Side-chain substitutions in an antibody Fv against bacterial thioredoxin

The target was bacterial thioredoxin: MANNNVVSLGDDTFKQEVLEATGPILVDFWAPWCGPCKMLGPVVEELAGDYQGKAKICKLNVDESSKTAGEFGVMSIPTMVVFKDGKEVNRLVGFMPKANIAKVLDQIL

The starting Fv, numbered sequentially along each of its VH and VL chains, was: VH: QVQLVQSGAEVKKPGASVKVSCKAFGYTFTSLAIHWVRQAPGQGLEWVGWITPFRGITNYAQKFQGRVTMTRDTSISTAYMELSRLRSDDTAVYYCARLGYERYYRASLDYWGQGTMVTVSS VL: DIQMTQSPSSVSASVGDRVTIACRASQSVYSKLNWYQQRPGKAPQLLIYAASYLQSGVPSRFSGSGSGTDFTLTINSLQPEDFATYYCQQLQGTPITFGGGTKLEIK

In silico complex, binder last:
């Protein structure tokens, strides 16, 4: 029952999938041991469905891909970093409701 | 061995600008964020902001927004903090520190520069 | 903003004493709480990260505990080099904030 709409990123795929991609992209920096990250997971999955064809919704496990997390200065998780055309345009720290995240995405579609 | 080496002390007049440098040694400069923290004489520590050297992304404390600019030169592994329109209450030691990580994403300011004293006086 | 309150603001103690320093956050920072030691005229140095983990090279007489809003730094069997100012610092959110410091002085 995996959600195919959320793209799993790694240190070796981040450049291609995010930095070299066009359009709106949200990257959820998370880990499986992080309680608030687990609460955010279903929200991110819903957004991936809602924004299919409009925005690319990704996740990056910071334990498996610590190089990217360090390069972007992510100091706590969950953190969602929002890109447009390979450039960071916003960052959302901590758990928040779907509507708050959707508002940010709608501003850059 | 990780080390952050800062530029020397500065004496400035009110209204001037100061640019402090922080050169990194012993790790890949672009792999970790640099934070700037200041300490007025006899006072505690106050966060100024951070820069990610990889892409030059910055985040500033609201108090400094519009007066601080953080930059870097990746070719010489050096971060910079520039503070403009200096006031006497900007007199402080300015530190750079890197944001390091341990297992389970446990972050901290694990290595600090020696500090740069900036004195603002008429 | 997350406010960090340290107590006491200063402590007088003798070599060999046990010292406890408290840090309280205005809202939960979970375990994202670090402790720094600053000797007179020197830069801060990391002692403890994630509330309770000792930084490499830090003597085992230092320990940290707590989660959420209430945190403690303990120094067992105080040594001469431990007379310094100690700061807690939260990394839950920006702005990053520090406690006001606790100055540990020789009695």
């Amino acid at each position: 029952m995996a959600n195919n709409n959320v793209v799993s990123l790694g240190d070796d795929t981040f450049k291609q999938e995010v930095l070299e991609a066009t359009g709106p992209i949200l990257v959820d920096f998370w880990a499986p041991w992080c309680g608030p990250c687990k609460m955010l997971g279903p929200v991110v999955e819903e957004l991936a469905g809602d924004y299919q064809g409009k925005a690319k919704i990704c996740k990056l496990n910071v334990d498996e891909s610590s190089k990217t997390a360090g390069e972007f200065g992510v100091m706590s998780i969950p953190t969602m970093v929002v890109f447009k055309d390979g450039k960071e345009v916003n960052r959302l720290v901590g758990f928040m409701p779907k509507a708050n995240i959707a508002k940010v995405l709608d501003q850059i579609l | 061995q990780v080390q952050l080496v800062q530029s020397g002390a500065e004496v400035k007049k009110p209204g001037a600008s100061v640019k402090v440098s922080c050169k990194a040694f012993g790790y890949t400069f672009t792999s970790l964020a640099i934070h700037w923290v200041r300490q007025a004489p006899g006072q505690g520590l106050e966060w100024v902001g951070w820069i990610t050297p990889f892409r030059g992304i910055t985040n500033y404390a609201q108090k400094f927004q519009g007066r601080v600019t953080m930059t870097r030169d990746t070719s010489i592994s050096t971060a910079y903090m520039e503070l403009s329109r200096l006031r006497s209450d900007d007199t402080a030691v300015y530190y750079c520190a890197r944001l390091g990580y341990e297992r389970y994403y446990r972050a901290s300011l694990d290595y600090w520069g020696q500090g740069t004293m900036v004195t603002v006086s008429s | 903003d997350i406010q960090m309150t340290q107590s006491p603001s200063s402590v007088s103690a003798s070599v060999g004493d046990r010292v406890t320093i408290a840090c309280r956050a205005s809202q939960s920072v979970y375990s994202k709480l670090n402790w720094y030691q600053q000797r007179p005229g020197k830069a801060p140095q990391l002692l403890i990260y994630a509330a309770s983990y000792l930084q490499s090279g830090v003597p085992s007489r230092f320990s940290g505990s707590g989660s959420g809003t209430d945190f403690t730094l303990t120094i067992n069997s105080l040594q001469p080099e431990d007379f310094a100012t100690y700061y807690c610092q939260q990394l839950q959110g920006t702005p990053i904030t520090f406690g006001g410091g606790t100055k540990l002085e020789i009695k």

All structures and binding outcomes described here were computed, not measured.

The first candidate carried VH L32I in CDR-H1 and was predicted to be a far inferior binder to the starting design, which served as the reference. VH Leu32 had only grazed target Gly70, yet with isoleucine the complex could not be modelled reliably. Isoleucine branches at the β-carbon, next to the backbone, and may have disturbed the loop. Leucine was kept.

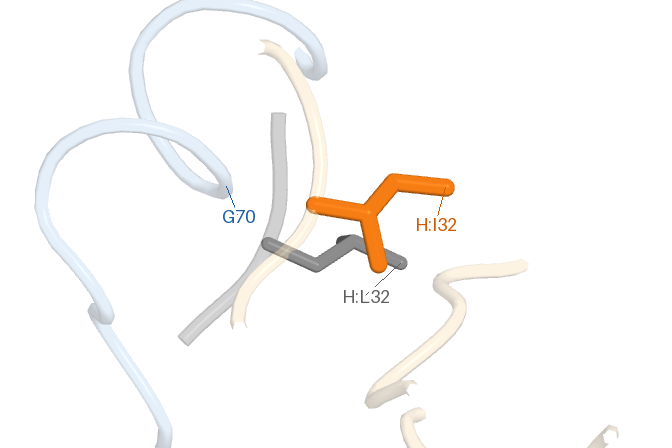
VH L32I beside target Gly70, with the old side chain in gray, the new one in orange and the target residue in blue. In every panel, a dashed line is a polar contact in that particular model; the text follows the consensus of the predictions, so the two can differ.

VL L91V, in CDR-L3, greatly destabilized the predicted complex. VL Leu91 had rested against target Met75, a flexible, nonpolar side chain well suited to an aliphatic partner. The variant gave no dependable binding pose, so it could only be inferred that valine was too short or the wrong shape to maintain this contact. The reference was unchanged.

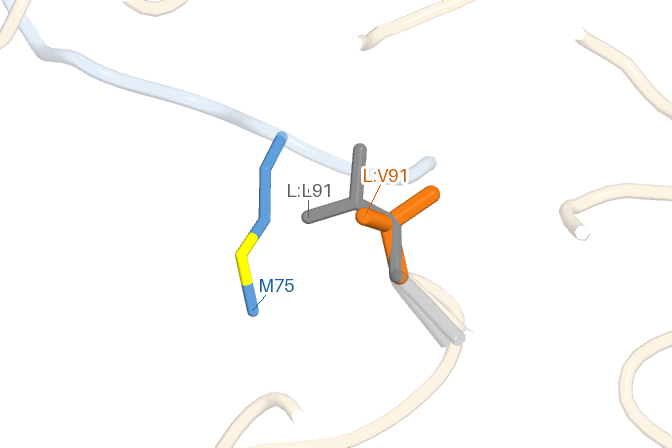
VL L91V near target Met75, with the variant laid onto the earlier design's pose.

Relative to the reference, VH Y105F in CDR-H3 raised predicted affinity by a wide margin. VH Tyr105 had sat among target Trp33, Val62, Ala69, Val74, Ser76 and Ile77, and formed a hydrogen bond to the backbone of Val74. Phenylalanine gave up that bond but kept all the packing. In such a largely nonpolar pocket, stripping water from the hydroxyl probably cost more than the bond repaid. This candidate became the reference.

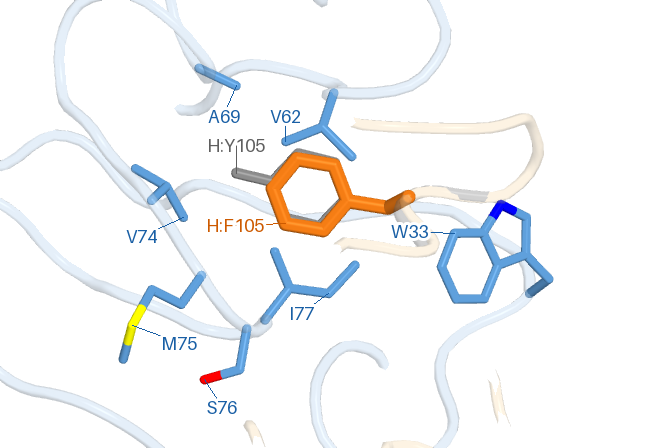
VH Y105F among target Trp33, Val62, Ala69, Val74, Met75, Ser76 and Ile77.

With VL I96W installed in CDR-L3, the Fv was predicted to be a much poorer binder. Tryptophan lay against target Met75 as isoleucine had, and VH His35 now touched that methionine too. The contacts alone did not explain the loss, although the bulky indole may have crowded the side chains gathered there. The substitution was dropped.

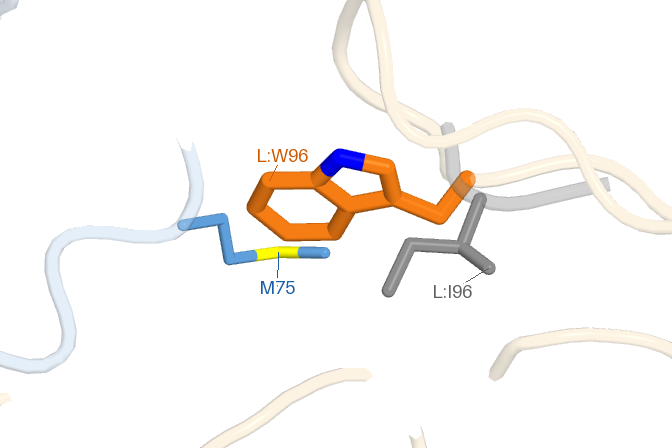
VL I96W next to target Met75.

VH L32I, now tested in the presence of VH Phe105, destabilized the modelled complex. Isoleucine brushed target Gly70 just as leucine did, but neighboring VH Ser31 lost its backbone-to-backbone hydrogen bond with target Glu71. This suggested that β-branching had shifted CDR-H1, affecting the interface indirectly through the main chain. Leucine again remained.

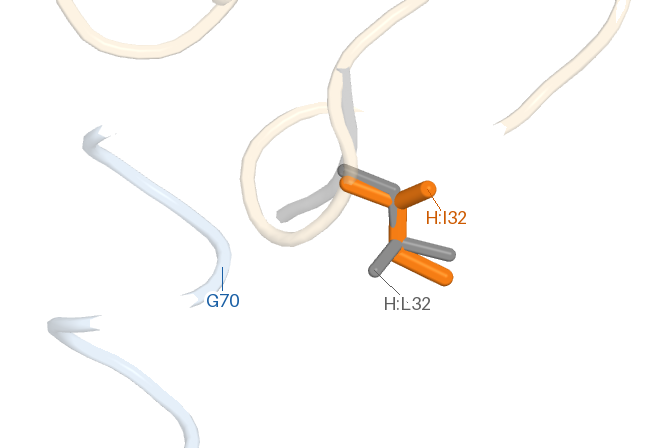
VH L32I near target Gly70.

Compared with the reference, VH F54D in CDR-H2 lowered predicted affinity. The ring of VH Phe54 had lain against target Glu71 and Phe72. Aspartate instead placed a negative charge close to that glutamate, and VH Arg55 lost its hydrogen bond to the backbone of target Gly86. Repulsion between the two carboxylates was the likeliest cause, and the candidate was set aside.

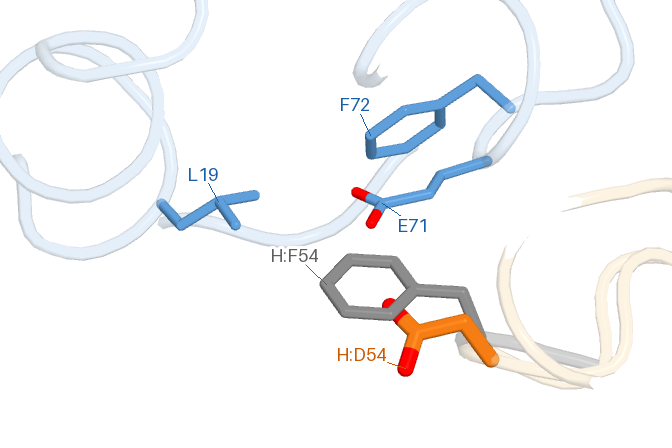
VH F54D with target Leu19, Glu71 and Phe72.

The candidate bearing VH Y104I in CDR-H3 was computed to be a far weaker binder. VH Tyr104 had leaned on target Trp33, whereas isoleucine made only a glancing contact with target Asp63. VH Phe105 also lost touch with the tryptophan. A broad aromatic ring apparently covered the indole in a way that a compact, branched side chain could not, and may have helped position its neighbor. Tyrosine was retained.

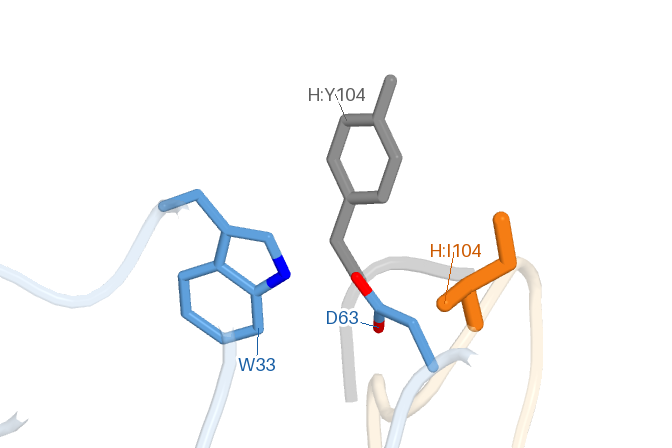
VH Y104I with target Trp33 and Asp63.

VL G93D, in CDR-L3, stabilized the predicted complex. VL Gly93 had scarcely reached target Met75, while aspartate supplied a side chain that settled against target Val93. VL Tyr30 also regained a contact with target Pro36 that the starting design had made but the reference lacked. No salt bridge appeared, so the benefit probably came from added packing or a less flexible loop. The substitution was carried forward into a new reference.

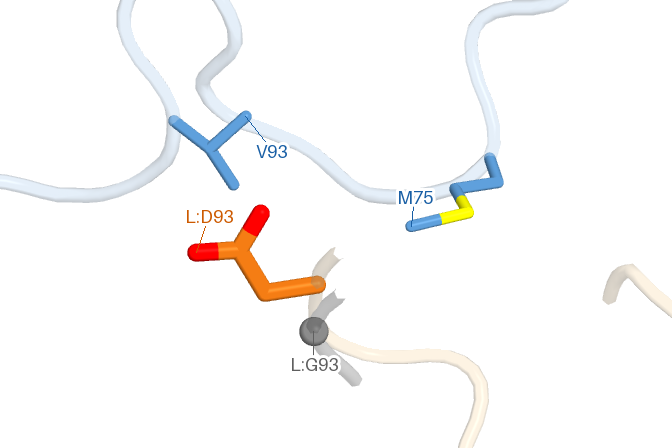
VL G93D with target Met75 and Val93.

Against this reference, VH F54N left predicted affinity about level. Asparagine gave up the ring's packing against target Glu71 and Phe72 and merely skimmed the glutamate. Because asparagine resembles aspartate in size but is neutral, the comparison suggested that charge, more than loss of the ring, had penalized VH F54D. With no clear gain, VH Phe54 stayed.

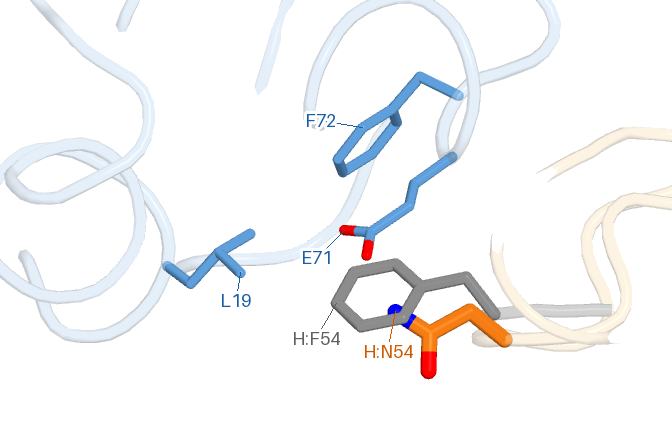
VH F54N with target Leu19, Glu71 and Phe72.

With VL I96V in place, the Fv was predicted to be a superior binder. Valine, one carbon smaller than isoleucine, preserved the contact with target Met75, so no new interaction accounted for the gain. Taken with the tryptophan result, it suggested that space here was limited and that a smaller nonpolar side chain let the methionine fit more comfortably. This candidate became the reference.

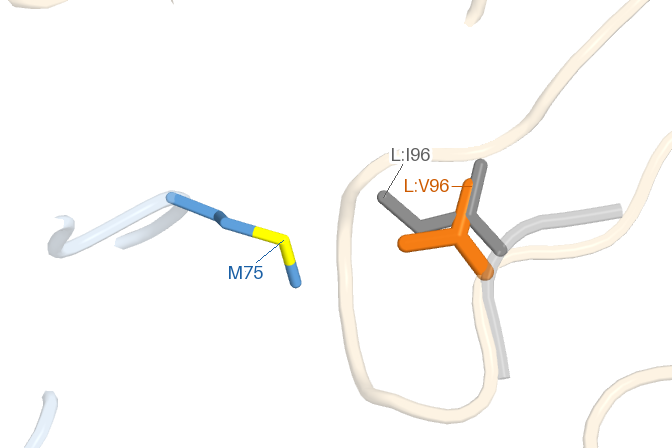
VL I96V next to target Met75.

VL K32N, in CDR-L1, made the modelled complex more stable. VL Lys32 had pressed against target Ser76, although its initial hydrogen bond to the backbone of target Ile77 was already absent in the reference. Asparagine hardly reached the serine, so the contacts offered no direct explanation. Removing a long, charged side chain with no acidic partner on the target may have reduced the cost of burying this surface. Asparagine was adopted into the reference.

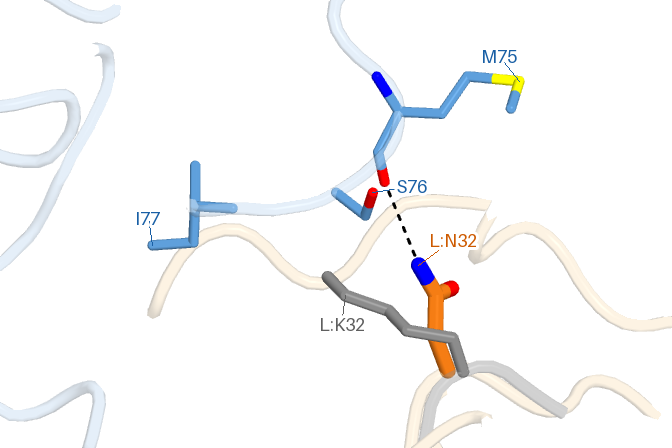
VL K32N with target Met75, Ser76 and Ile77.

With the updated reference as the baseline, VH F54R kept predicted affinity roughly the same. Arginine lay along target Glu71 and formed a salt bridge with it, but the contact with target Phe72 disappeared, as did the hydrogen bond from VH Arg55 to target Gly86. The gains and losses may have cancelled, or the ion pair may have barely repaid the cost of displacing water. The substitution was not kept.

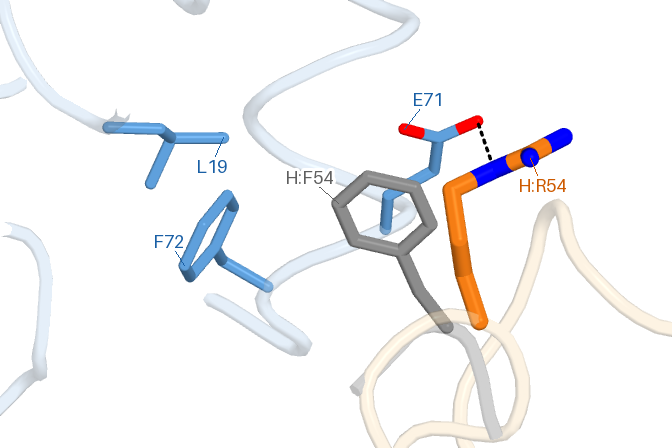
VH F54R with target Leu19, Glu71 and Phe72.

Carrying VH R55Y in CDR-H2, the next candidate was predicted to be an equivalent binder. Tyrosine preserved the contacts of arginine with target Leu19 and Phe72 and added one with target Glu71. The hydrogen bond to the backbone of target Gly86 was lost, along with that between VH Ser31 and target Glu71. Broader packing by the ring plausibly made up the difference. The reference kept arginine.

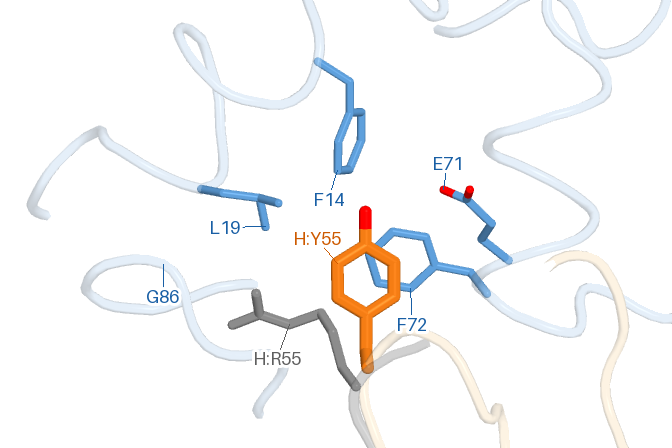
VH R55Y with target Phe14, Leu19, Glu71, Phe72 and Gly86.

VH L99V, in CDR-H3, destabilized the computed complex. VH Leu99 had reached target Gly73 and Met75, whereas valine made no consistent contact with the target. VH Ala107 now met the methionine, but VL Thr94 no longer did, and VH Phe105 lost its contact with target Ser76. The shorter side chain seemed to loosen the fit across both antibody chains, and leucine was retained.

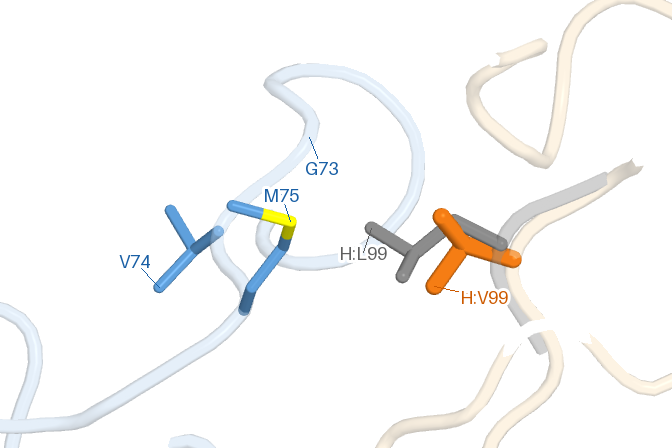
VH L99V with target Gly73, Val74 and Met75.

Set against the reference, VL Y30F in CDR-L1 held predicted affinity near baseline. Both rings rested on target Pro36, a common pairing in which proline presents its ring hydrogens to an aromatic face. The hydroxyl appeared to contribute little, in contrast to the one at VH position 105, which seemed to carry a cost. The reference was unchanged.

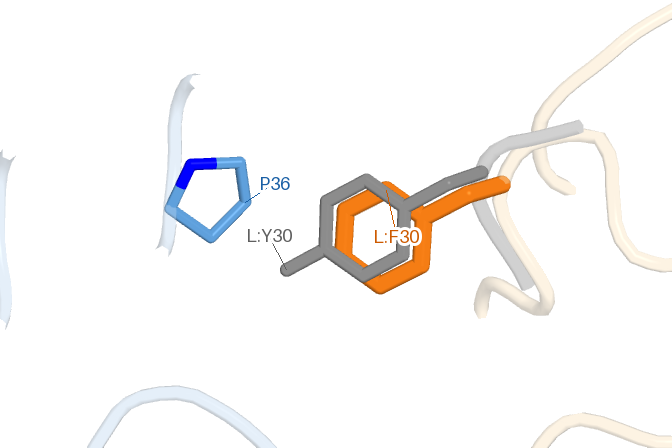
VL Y30F beside target Pro36.

With VH L32N installed, the Fv was expected to bind about as well as the reference. Asparagine, like leucine, only grazed target Gly70, and the hydrogen bond of VH Ser31 survived. Leucine and asparagine both branch at the γ-carbon, so their similar behavior supported the inference that shape near the backbone mattered more here than hydrophobicity. Leucine was left in place.

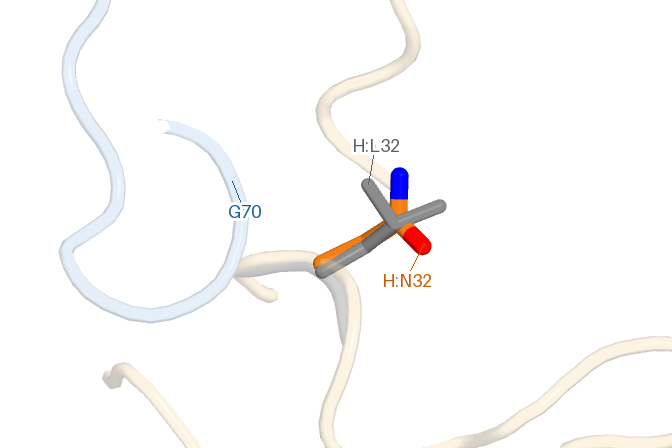
VH L32N near target Gly70.

The best design overall combined VH Y105F with VL K32N, G93D and I96V. It was predicted to bind far better than the starting Fv, and its interface was modelled with confidence. Its sequence was: VH: QVQLVQSGAEVKKPGASVKVSCKAFGYTFTSLAIHWVRQAPGQGLEWVGWITPFRGITNYAQKFQGRVTMTRDTSISTAYMELSRLRSDDTAVYYCARLGYERYFRASLDYWGQGTMVTVSS VL: DIQMTQSPSSVSASVGDRVTIACRASQSVYSNLNWYQQRPGKAPQLLIYAASYLQSGVPSRFSGSGSGTDFTLTINSLQPEDFATYYCQQLQDTPVTFGGGTKLEIK

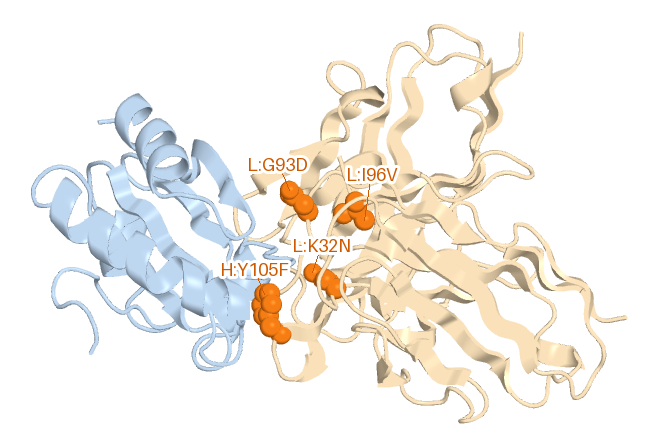
The whole final complex, with the target in pale blue, the Fv in pale orange and the side chains that differ from the start as orange spheres.

Taken together, the predictions favored a close, largely nonpolar fit around target Trp33 and the loop from target Gly73 to Ile77. They preferred phenylalanine to tyrosine in the pocket occupied by VH position 105, and an aromatic ring at VH position 104 to cover the tryptophan. Target Met75 was best served by leucines at VH position 99 and VL position 91 and a small valine at VL position 96. Nearby, aspartate was favored at VL position 93 and asparagine at VL position 32, while either tyrosine or phenylalanine suited VL position 30. Hydrogen bonds from VH Tyr101 to target Val74 and from VL Gln92 to target Ser76 were present in the final model, though neither position was varied.

Around target Glu71 and Phe72 the predictions were more permissive, accepting phenylalanine, asparagine or arginine at VH position 54 and arginine or tyrosine at VH position 55. They disfavored a negative charge beside target Glu71, β-branched isoleucine at VH position 32, loss of the ring at VH position 104, a bulky residue at VL position 96, and shortening either leucine that held target Met75.